The target is an ADF-H domain-containing protein from rosids, possibly a single domain of it: MAVHDECKLKFLELKAKRNHRFIVFKIDEKIQQVTVERVGSPQESYEDFTKSLPADECRYAVFDFDFTTSENVQKSKIFFIAWYV

The starting binder is an antibody Fv, with heavy (HC) and light (LC) chains each numbered sequentially: VH: DVQLQESGPSLVKPSQTLSLTCSVTGDSIAGHYWSWIRKFPGNRLEYMGYVGPSGNTYYNPSLKSRISITRDTSKNQYYLDLNSVTTEDTATYYCANLARYYWGQGTLVTVSA VL: DIVLTQSPATLSVTPGNSVSLSCRASQSVIYNLHWYQQKSHESPRLLIKYATELQSGIPSRFSGSGSGTDFTLSINSVETEDFGMYFCQQAYDNPVTFGGGTKLEIK

In silico complex, binder last:
Amino acid sequence: MAVHDECKLKFLELKAKRNHRFIVFKIDEKIQQVTVERVGSPQESYEDFTKSLPADECRYAVFDFDFTTSENVQKSKIFFIAWYV
Amino acid sequence: DVQLQESGPSLVKPSQTLSLTCSVTGDSIAGHYWSWIRKFPGNRLEYMGYVGPSGNTYYNPSLKSRISITRDTSKNQYYLDLNSVTTEDTATYYCANLARYYWGQGTLVTVSA
Amino acid sequence: DIVLTQSPATLSVTPGNSVSLSCRASQSVIYNLHWYQQKSHESPRLLIKYATELQSGIPSRFSGSGSGTDFTLSINSVETEDFGMYFCQQAYDNPVTFGGGTKLEIK
């Protein structure tokens, strides 16, 4: 299964810039490739992300959790998410 | 139903700090991102920033270090402080949850000597 | 910042006719483009989310199309309650930005 170039470019952009909250990837059965389905805004929470996922379909995603440490430092970590039905 | 309500002074003098409160009812503010947006005379909208689930913030670079957004989850409120205001900060201020498309009614703040 | 350019600035229409409003982004926002209506002294009302998704409770005469940089809001058979300001908003990247608006007015 091939990965559409946009998927790789969008993930690399997120990793470098931390400019999106998440990216949802979908298998496009017509072209048999993994494609970008949705790019999450920085204003979307983890709850908003999970509610946006289909109840009866699988997805892959990356999610950038931003947080503030006990020393008042703002940081973020990117998680890979496999959504299974 | 989720409701947002802005409150605070309608008149602020130049060089002072503009302080507004957003009171949220119908859902907890914990776990979500909460924004401030303002509309200038002439209908130009400007995104000011947000406070997020862990108290993390984003501020529009156009406001530089003048802006602070904080929250109090026990009161279900979040706040805007804009320092060193000028007449150019005269605008209608909205609180909003943009991911869920909830907006407050807006409050006009005039900055005038 | 991503600049959203709306055209036309003002659109005059006789009720019953159809119109299209344009929003162009300075870079691709994929589908992260929303359309709002704002009437005088009211908060913005969401019409279309993610470029094409009609918001619950919004009349079906409203529709959205486009992706990437070019987006259109269409209103079939304009009604008198549709007159007001329309603006687009992107939430693809911070800061969130808004278009300058299109005023829809009676001809």

Every structure and every effect on binding here is a computer prediction, not a measurement.

Would LC Y92W leave predicted binding to the target unaffected? No, it drops sharply. LC Tyr92, in CDR-L3, hydrogen-bonds to target Lys10 and packs against target His20 and Val39. Tryptophan keeps the packing and a backbone bond to His20 but loses the bond to Lys10, while neighbouring LC Asp93 loses its bond to target Asn19. The tyrosine hydroxyl may supply something a larger ring cannot. The starting design remains the current lead.

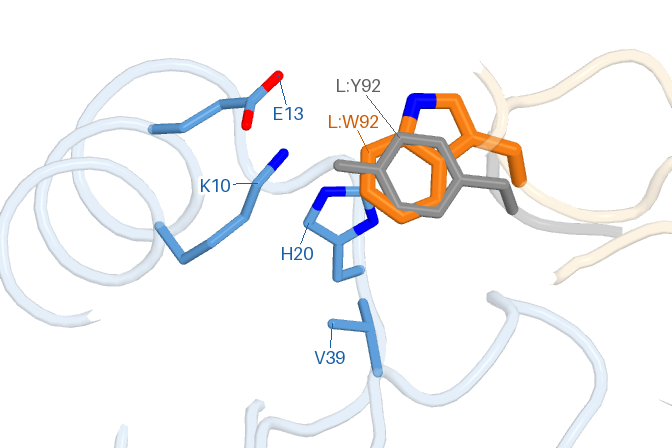
LC Y92W beside target Lys10, Glu13, His20 and Val39, with the old side chain gray, the new one orange and target residues blue. Each close-up shows one of several predicted models, with close polar atoms joined by dashes; a bond that most other predictions lack is treated as absent in the text.

What is the verdict on HC P53D: tighter, looser or the same predicted binding? About the same. The CDR-H2 proline makes no steady contact, and aspartate only grazes target Ser45 and Tyr46. HC Ser54 switches its backbone partner from target Thr68 to Asp66, and HC His32 loses a hydrogen bond to Ser45. The replacement is not kept.

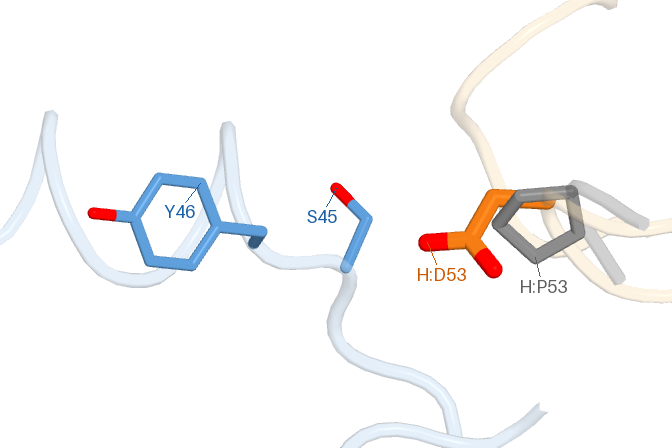
HC P53D near target Ser45 and Tyr46.

Is combining HC Y33W and S54N with LC E53Q and N94S likely to harm binding? Yes, the predicted harm is large, and no reliable complex emerges. All four original residues touch the target: HC Tyr33 lies against Arg21 and the Gln43–Ser45 loop, HC Ser54 against Phe67, LC Glu53 pairs with Arg38, and LC Asn94 bonds to Gln43. The blame cannot be divided among them.

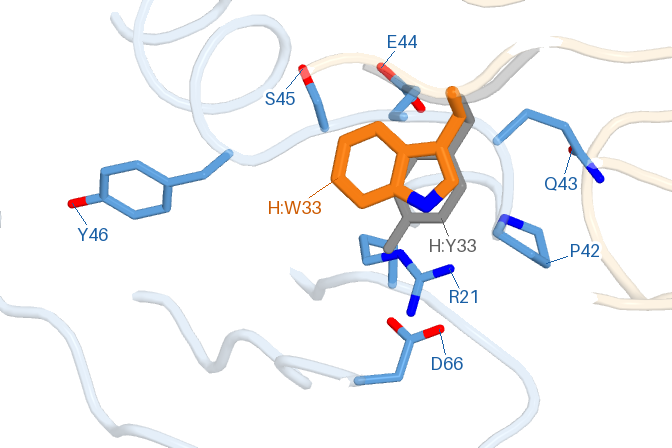
HC Y33W laid onto the earlier design's pose, near target Arg21, Pro42 to Tyr46 and Asp66.

Suppose a colleague expects HC G31Y, H32Y and P53D with LC E53T to bind more poorly than the current lead. Does the prediction agree? No, this variant is predicted to bind more strongly. In CDR-H1, Tyr31 packs on target Glu47 and bonds through its backbone to Ser45, which glycine only brushed. HC Tyr32 gives up histidine's hydrogen bonds to Ser45 and Glu47, but lies against Glu47 and Asp48 and bonds to Lys51. HC Asp53 now bonds to the backbone of target Tyr46, while LC Thr53 forfeits the salt bridge to target Arg38. Broader coverage of the target's Tyr46–Lys51 helix plausibly outweighs that loss, though no replacement is isolated. All four enter the current lead.

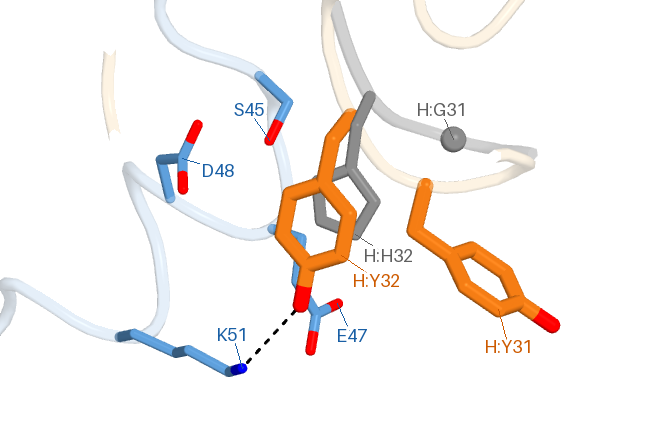
HC H32Y and G31Y with target Ser45, Glu47, Asp48 and Lys51.

Is it true that HC Y33W with LC Y31T would leave binding unchanged? No, predicted binding falls steeply, with no dependable pose. The pair removes HC Tyr33's hydrogen bond to target Arg21 and LC Tyr31's to the backbone of target Glu37. Both variants carrying HC Trp33 have now lost their pose, which hints that it is too bulky, although neither tests it alone.

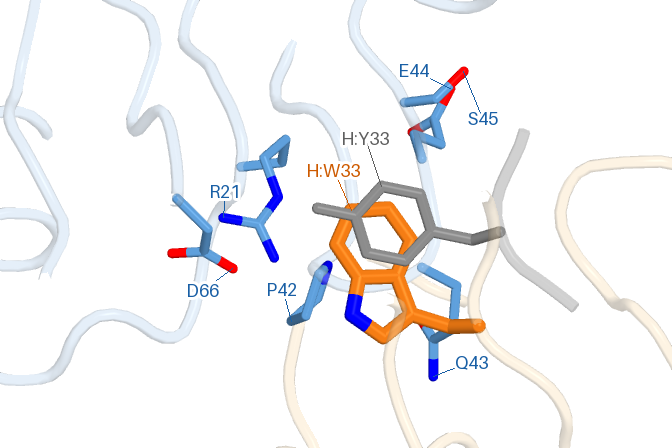
HC Y33W with target Arg21, Pro42 to Ser45 and Asp66.

Tighter, looser or the same for HC Y50S? Much the same, by prediction. This CDR-H2 tyrosine bonds to target Arg21 and packs on Pro42 and Gln43. Serine loses that packing and the Arg21 bond but hydrogen-bonds to Gln43, as HC Ser35 and Tyr47 now do too. The new polar contacts may compensate for the missing ring. The current lead keeps its tyrosine.

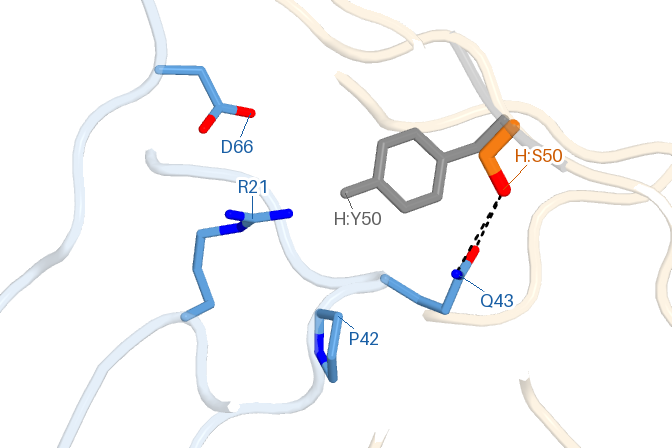
HC Y50S with target Arg21, Pro42, Gln43 and Asp66.

Is HC Y33Q likely to be harmful? Yes, predicted binding is far weaker. Glutamine bonds to the backbone of target Pro42 and packs on Gln43, but abandons tyrosine's contacts with Arg21, Glu44 and Ser45. HC Tyr50 also loses its packing, and HC Tyr31 its bond to Ser45. A long, flexible side chain here seems to unsettle its neighbours.

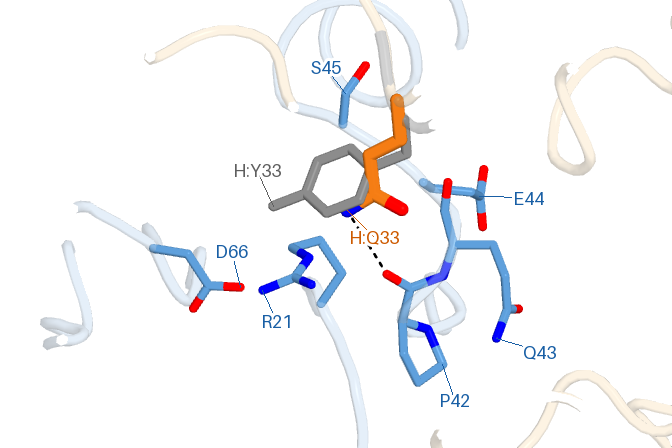
HC Y33Q with target Arg21, Pro42 to Ser45 and Asp66.

A colleague thinks HC N56S with LC N32S would bind more poorly than the current lead. Is that what we should expect? Yes, the prediction is weaker. HC residue 56, in CDR-H2, shifts its packing from target Asp66 to Gln74. In CDR-L1, serine barely reaches target Val39, whose backbone the asparagine hydrogen-bonded. HC Tyr31 and Asp53 lose their bonds too. Shorter side chains may lack the reach, but either replacement could be responsible.

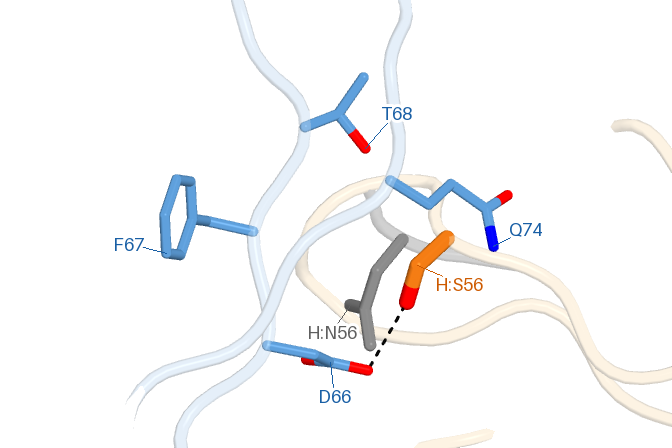
HC N56S with target Asp66, Phe67, Thr68 and Gln74.

Would LC Y31L leave predicted binding as it is? Yes, essentially. Leucine cannot make tyrosine's hydrogen bond to the backbone of target Glu37 and finds no steady contact of its own. That bond apparently contributes little, so not every hydrogen bond at an interface matters equally. The replacement is not adopted.

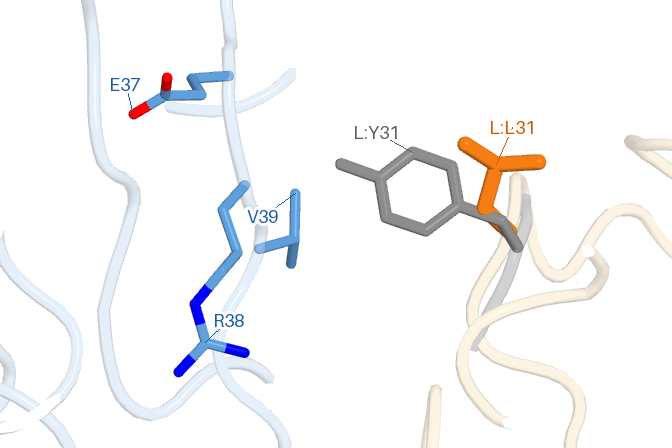
LC Y31L near target Glu37, Arg38 and Val39.

What is your verdict on HC R100P together with LC I30P, Y92V and D93S? Far looser in the prediction, with no trustworthy placement on the target. HC Arg100 and LC Asp93 make only slight contact beforehand, but LC Ile30 packs on target Val39, and LC Tyr92 bonds to target Lys10 and Glu13. Valine cannot make those bonds, and two prolines could distort their loops. Which matters most is unresolved.

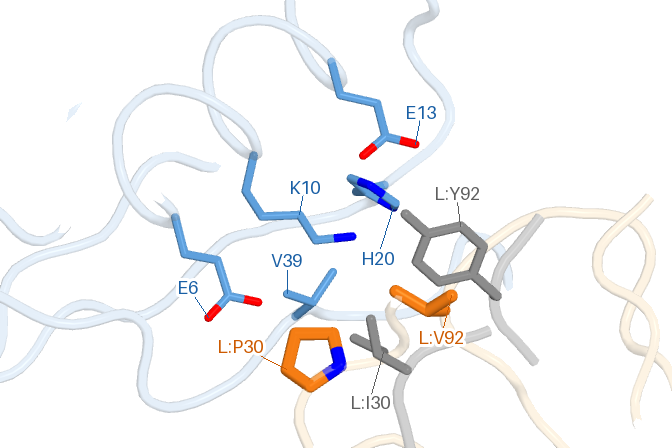
LC Y92V and I30P with target Glu6, Lys10, Glu13, His20 and Val39.

Is HC Y32P with LC Y92F likely to hurt binding? Yes, it is predicted to hurt a great deal. Proline loses HC Tyr32's hold on target Glu47, Asp48 and Lys51. Phenylalanine still packs on target His20 but, lacking a hydroxyl, drops the bonds to Lys10 and Glu13. HC Arg100 gains salt bridges to Glu47 and Asp48, apparently too little to offset losses on both chains.

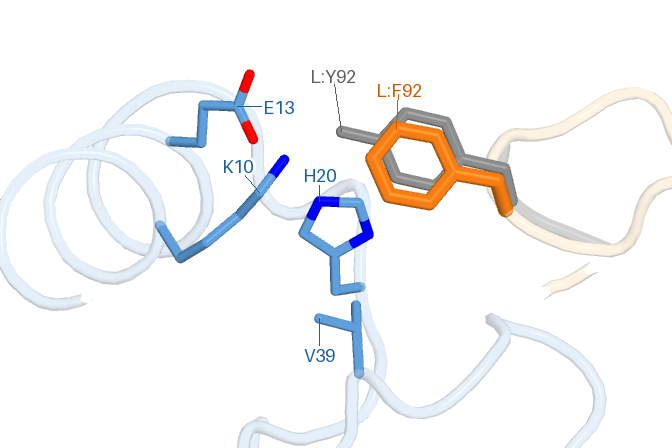
LC Y92F with target Lys10, Glu13, His20 and Val39.

And if our colleague says that LC D93E binds more poorly than the current lead, would you agree? The prediction says it binds more strongly. The CDR-L3 aspartate only skims target Asn19 and Pro42, while the longer glutamate comes close to target Glu13. Like charges should repel, so the contacts do not explain this gain. LC Glu93 joins the current lead.

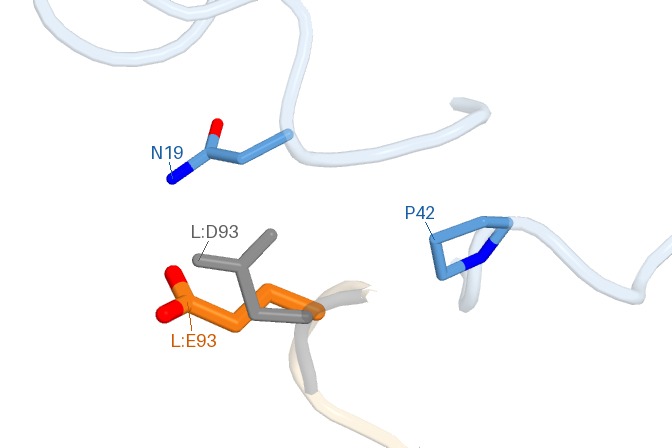
LC D93E near target Asn19 and Pro42.

Is it true that HC N56S with LC E93D would make no difference? No, predicted binding drops. Serine again moves from target Asp66 to Gln74, and HC Tyr31 and Asp53 again lose their hydrogen bonds. LC Asp93 bonds to target Asn19, yet it also undoes the previous improvement, so the decline cannot be pinned on the serine.

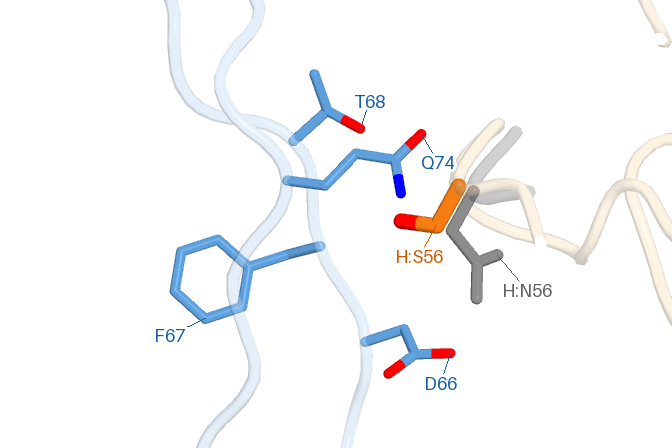
HC N56S with target Asp66, Phe67, Thr68 and Gln74.

Tighter, looser or the same for HC Y31G with LC Y92F? Looser, as modelled. Glycine keeps the bond to target Ser45, which needs only a backbone, but HC Asp53 loses its bond to target Tyr46. Phenylalanine once more forfeits target Lys10 and Glu13. Every variant lacking LC Tyr92 has fared worse, which suggests its hydroxyl matters, though the glycine may share the cost here.

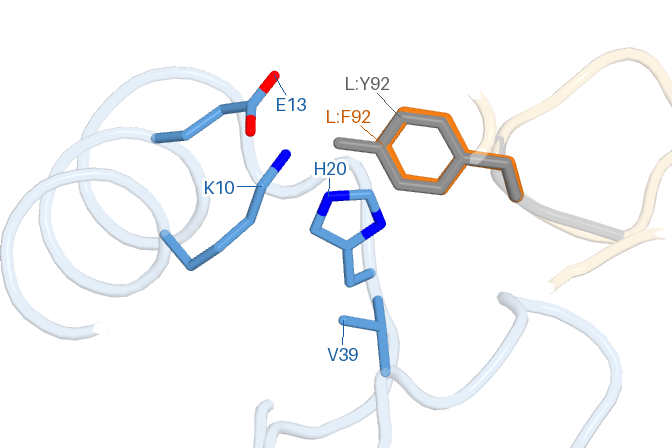
LC Y92F with target Lys10, Glu13, His20 and Val39.

Is HC S35Y likely to be harmful? Yes, severely so in the prediction, which finds no convincing pose. This serine at the end of CDR-H1 only just touches target Gln43. A tyrosine ring probably has no room there: a residue that makes little contact may still need to be small.

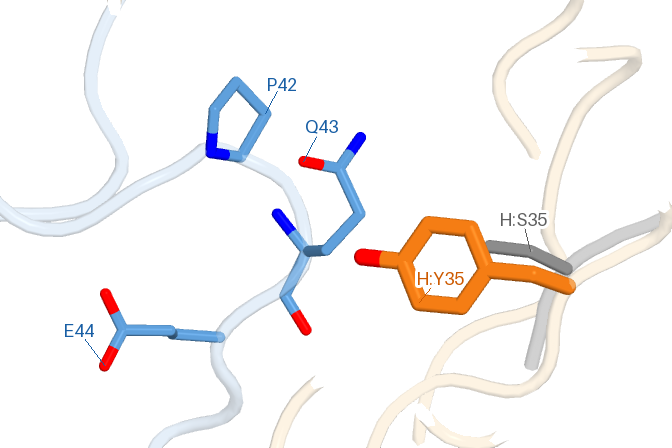
HC S35Y laid onto the earlier design's pose, near target Pro42, Gln43 and Glu44.

Our colleague expects HC A30S with HC Y33T to bind more poorly than the current lead. What is your opinion? It is predicted to bind more strongly. HC residue 30 makes no steady contact before or after. Threonine gives up tyrosine's contacts with target Arg21, Glu44 and Ser45, but packs on Gln43 and bonds to its backbone. Arg21 also loses its bond to HC Tyr50 and forms a salt bridge with HC Asp53, while HC Asn56 gains a bond to the backbone of target Phe67. Compact threonine may allow a rearrangement that longer glutamine does not, although the serine's share is untested. Both replacements pass into the current lead.

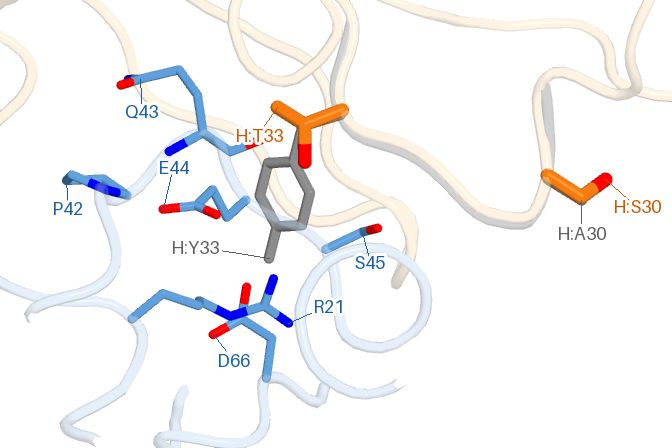
HC Y33T and A30S, shown with target Arg21, Pro42 to Ser45 and Asp66.

Would HC D53K with LC A91D leave binding unaffected? No, it is predicted to fall a long way. Lysine exchanges the salt bridge with target Arg21 for one with Glu47 and loses the bond to the Tyr46 backbone. LC Asp91 hydrogen-bonds to target Ser41, which alanine hardly touched, while packing on target Pro42, Asp66 and Val39 is lost nearby. Reversing the charge beside Arg21 could be costly, as could burying an aspartate against the loop.

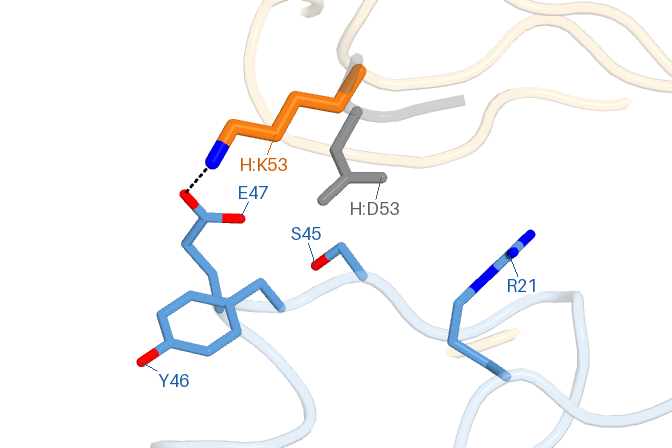
HC D53K with target Arg21, Ser45, Tyr46 and Glu47.

What is the verdict on HC A99N? Much looser, according to the prediction. The CDR-H3 alanine packs on target Glu44. Asparagine retains that contact, adds Gln43 and bonds to Ser41, but HC Tyr50 loses its packing on target Pro42. The larger, polar side chain perhaps crowds the loop, so extra contacts need not mean a better fit.

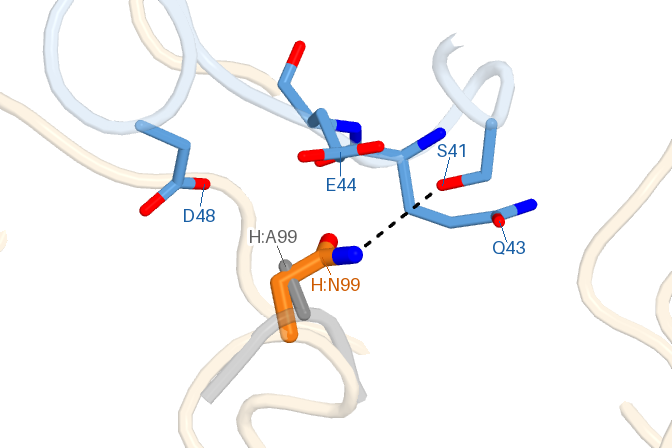
HC A99N with target Ser41, Gln43, Glu44 and Asp48.

The best design overall therefore carries HC A30S, G31Y, H32Y, Y33T and P53D with LC E53T and D93E. It is predicted to bind far better than the starting design, through a confidently modelled interface: VH: DVQLQESGPSLVKPSQTLSLTCSVTGDSISYYTWSWIRKFPGNRLEYMGYVGDSGNTYYNPSLKSRISITRDTSKNQYYLDLNSVTTEDTATYYCANLARYYWGQGTLVTVSA VL: DIVLTQSPATLSVTPGNSVSLSCRASQSVIYNLHWYQQKSHESPRLLIKYATTLQSGIPSRFSGSGSGTDFTLSINSVETEDFGMYFCQQAYENPVTFGGGTKLEIK

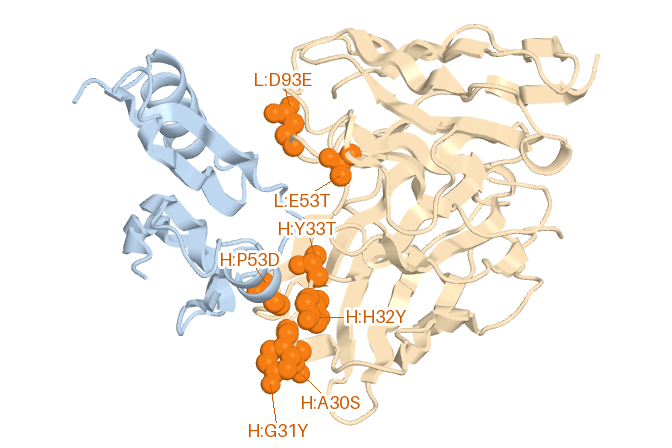
The final complex, with the target pale blue, the binder pale orange and side chains that differ from the start as orange spheres.

So what does this target want from a binder? Around its Ser41–Ser45 loop, the predictions favor compact side chains: threonine at HC 33, serine at HC 35 and alanine at HC 99. Along the following helix they favor tyrosines at HC 31 and 32, covering Glu47, Asp48 and Lys51, with aspartate at HC 53 to pair with target Arg21. These gains came in groups, and the aspartate alone changed little.

On the other chain, the predictions favor tyrosine at LC 92, with a ring for target His20 and a hydroxyl for Lys10 and Glu13, and glutamate over aspartate at LC 93, for unclear reasons. More tentatively, they favor keeping the asparagines at HC 56 and LC 32, which bond to the backbone of target strands. HC 50 tolerates serine, and LC 31 leucine.

The predictions argue against glutamine at HC 33, larger side chains at HC 35 or 99, and tryptophan at LC 92. Tryptophan at HC 33, lysine at HC 53, aspartate at LC 91 and new prolines in the contacting loops also look best avoided, though each was tried only alongside other replacements.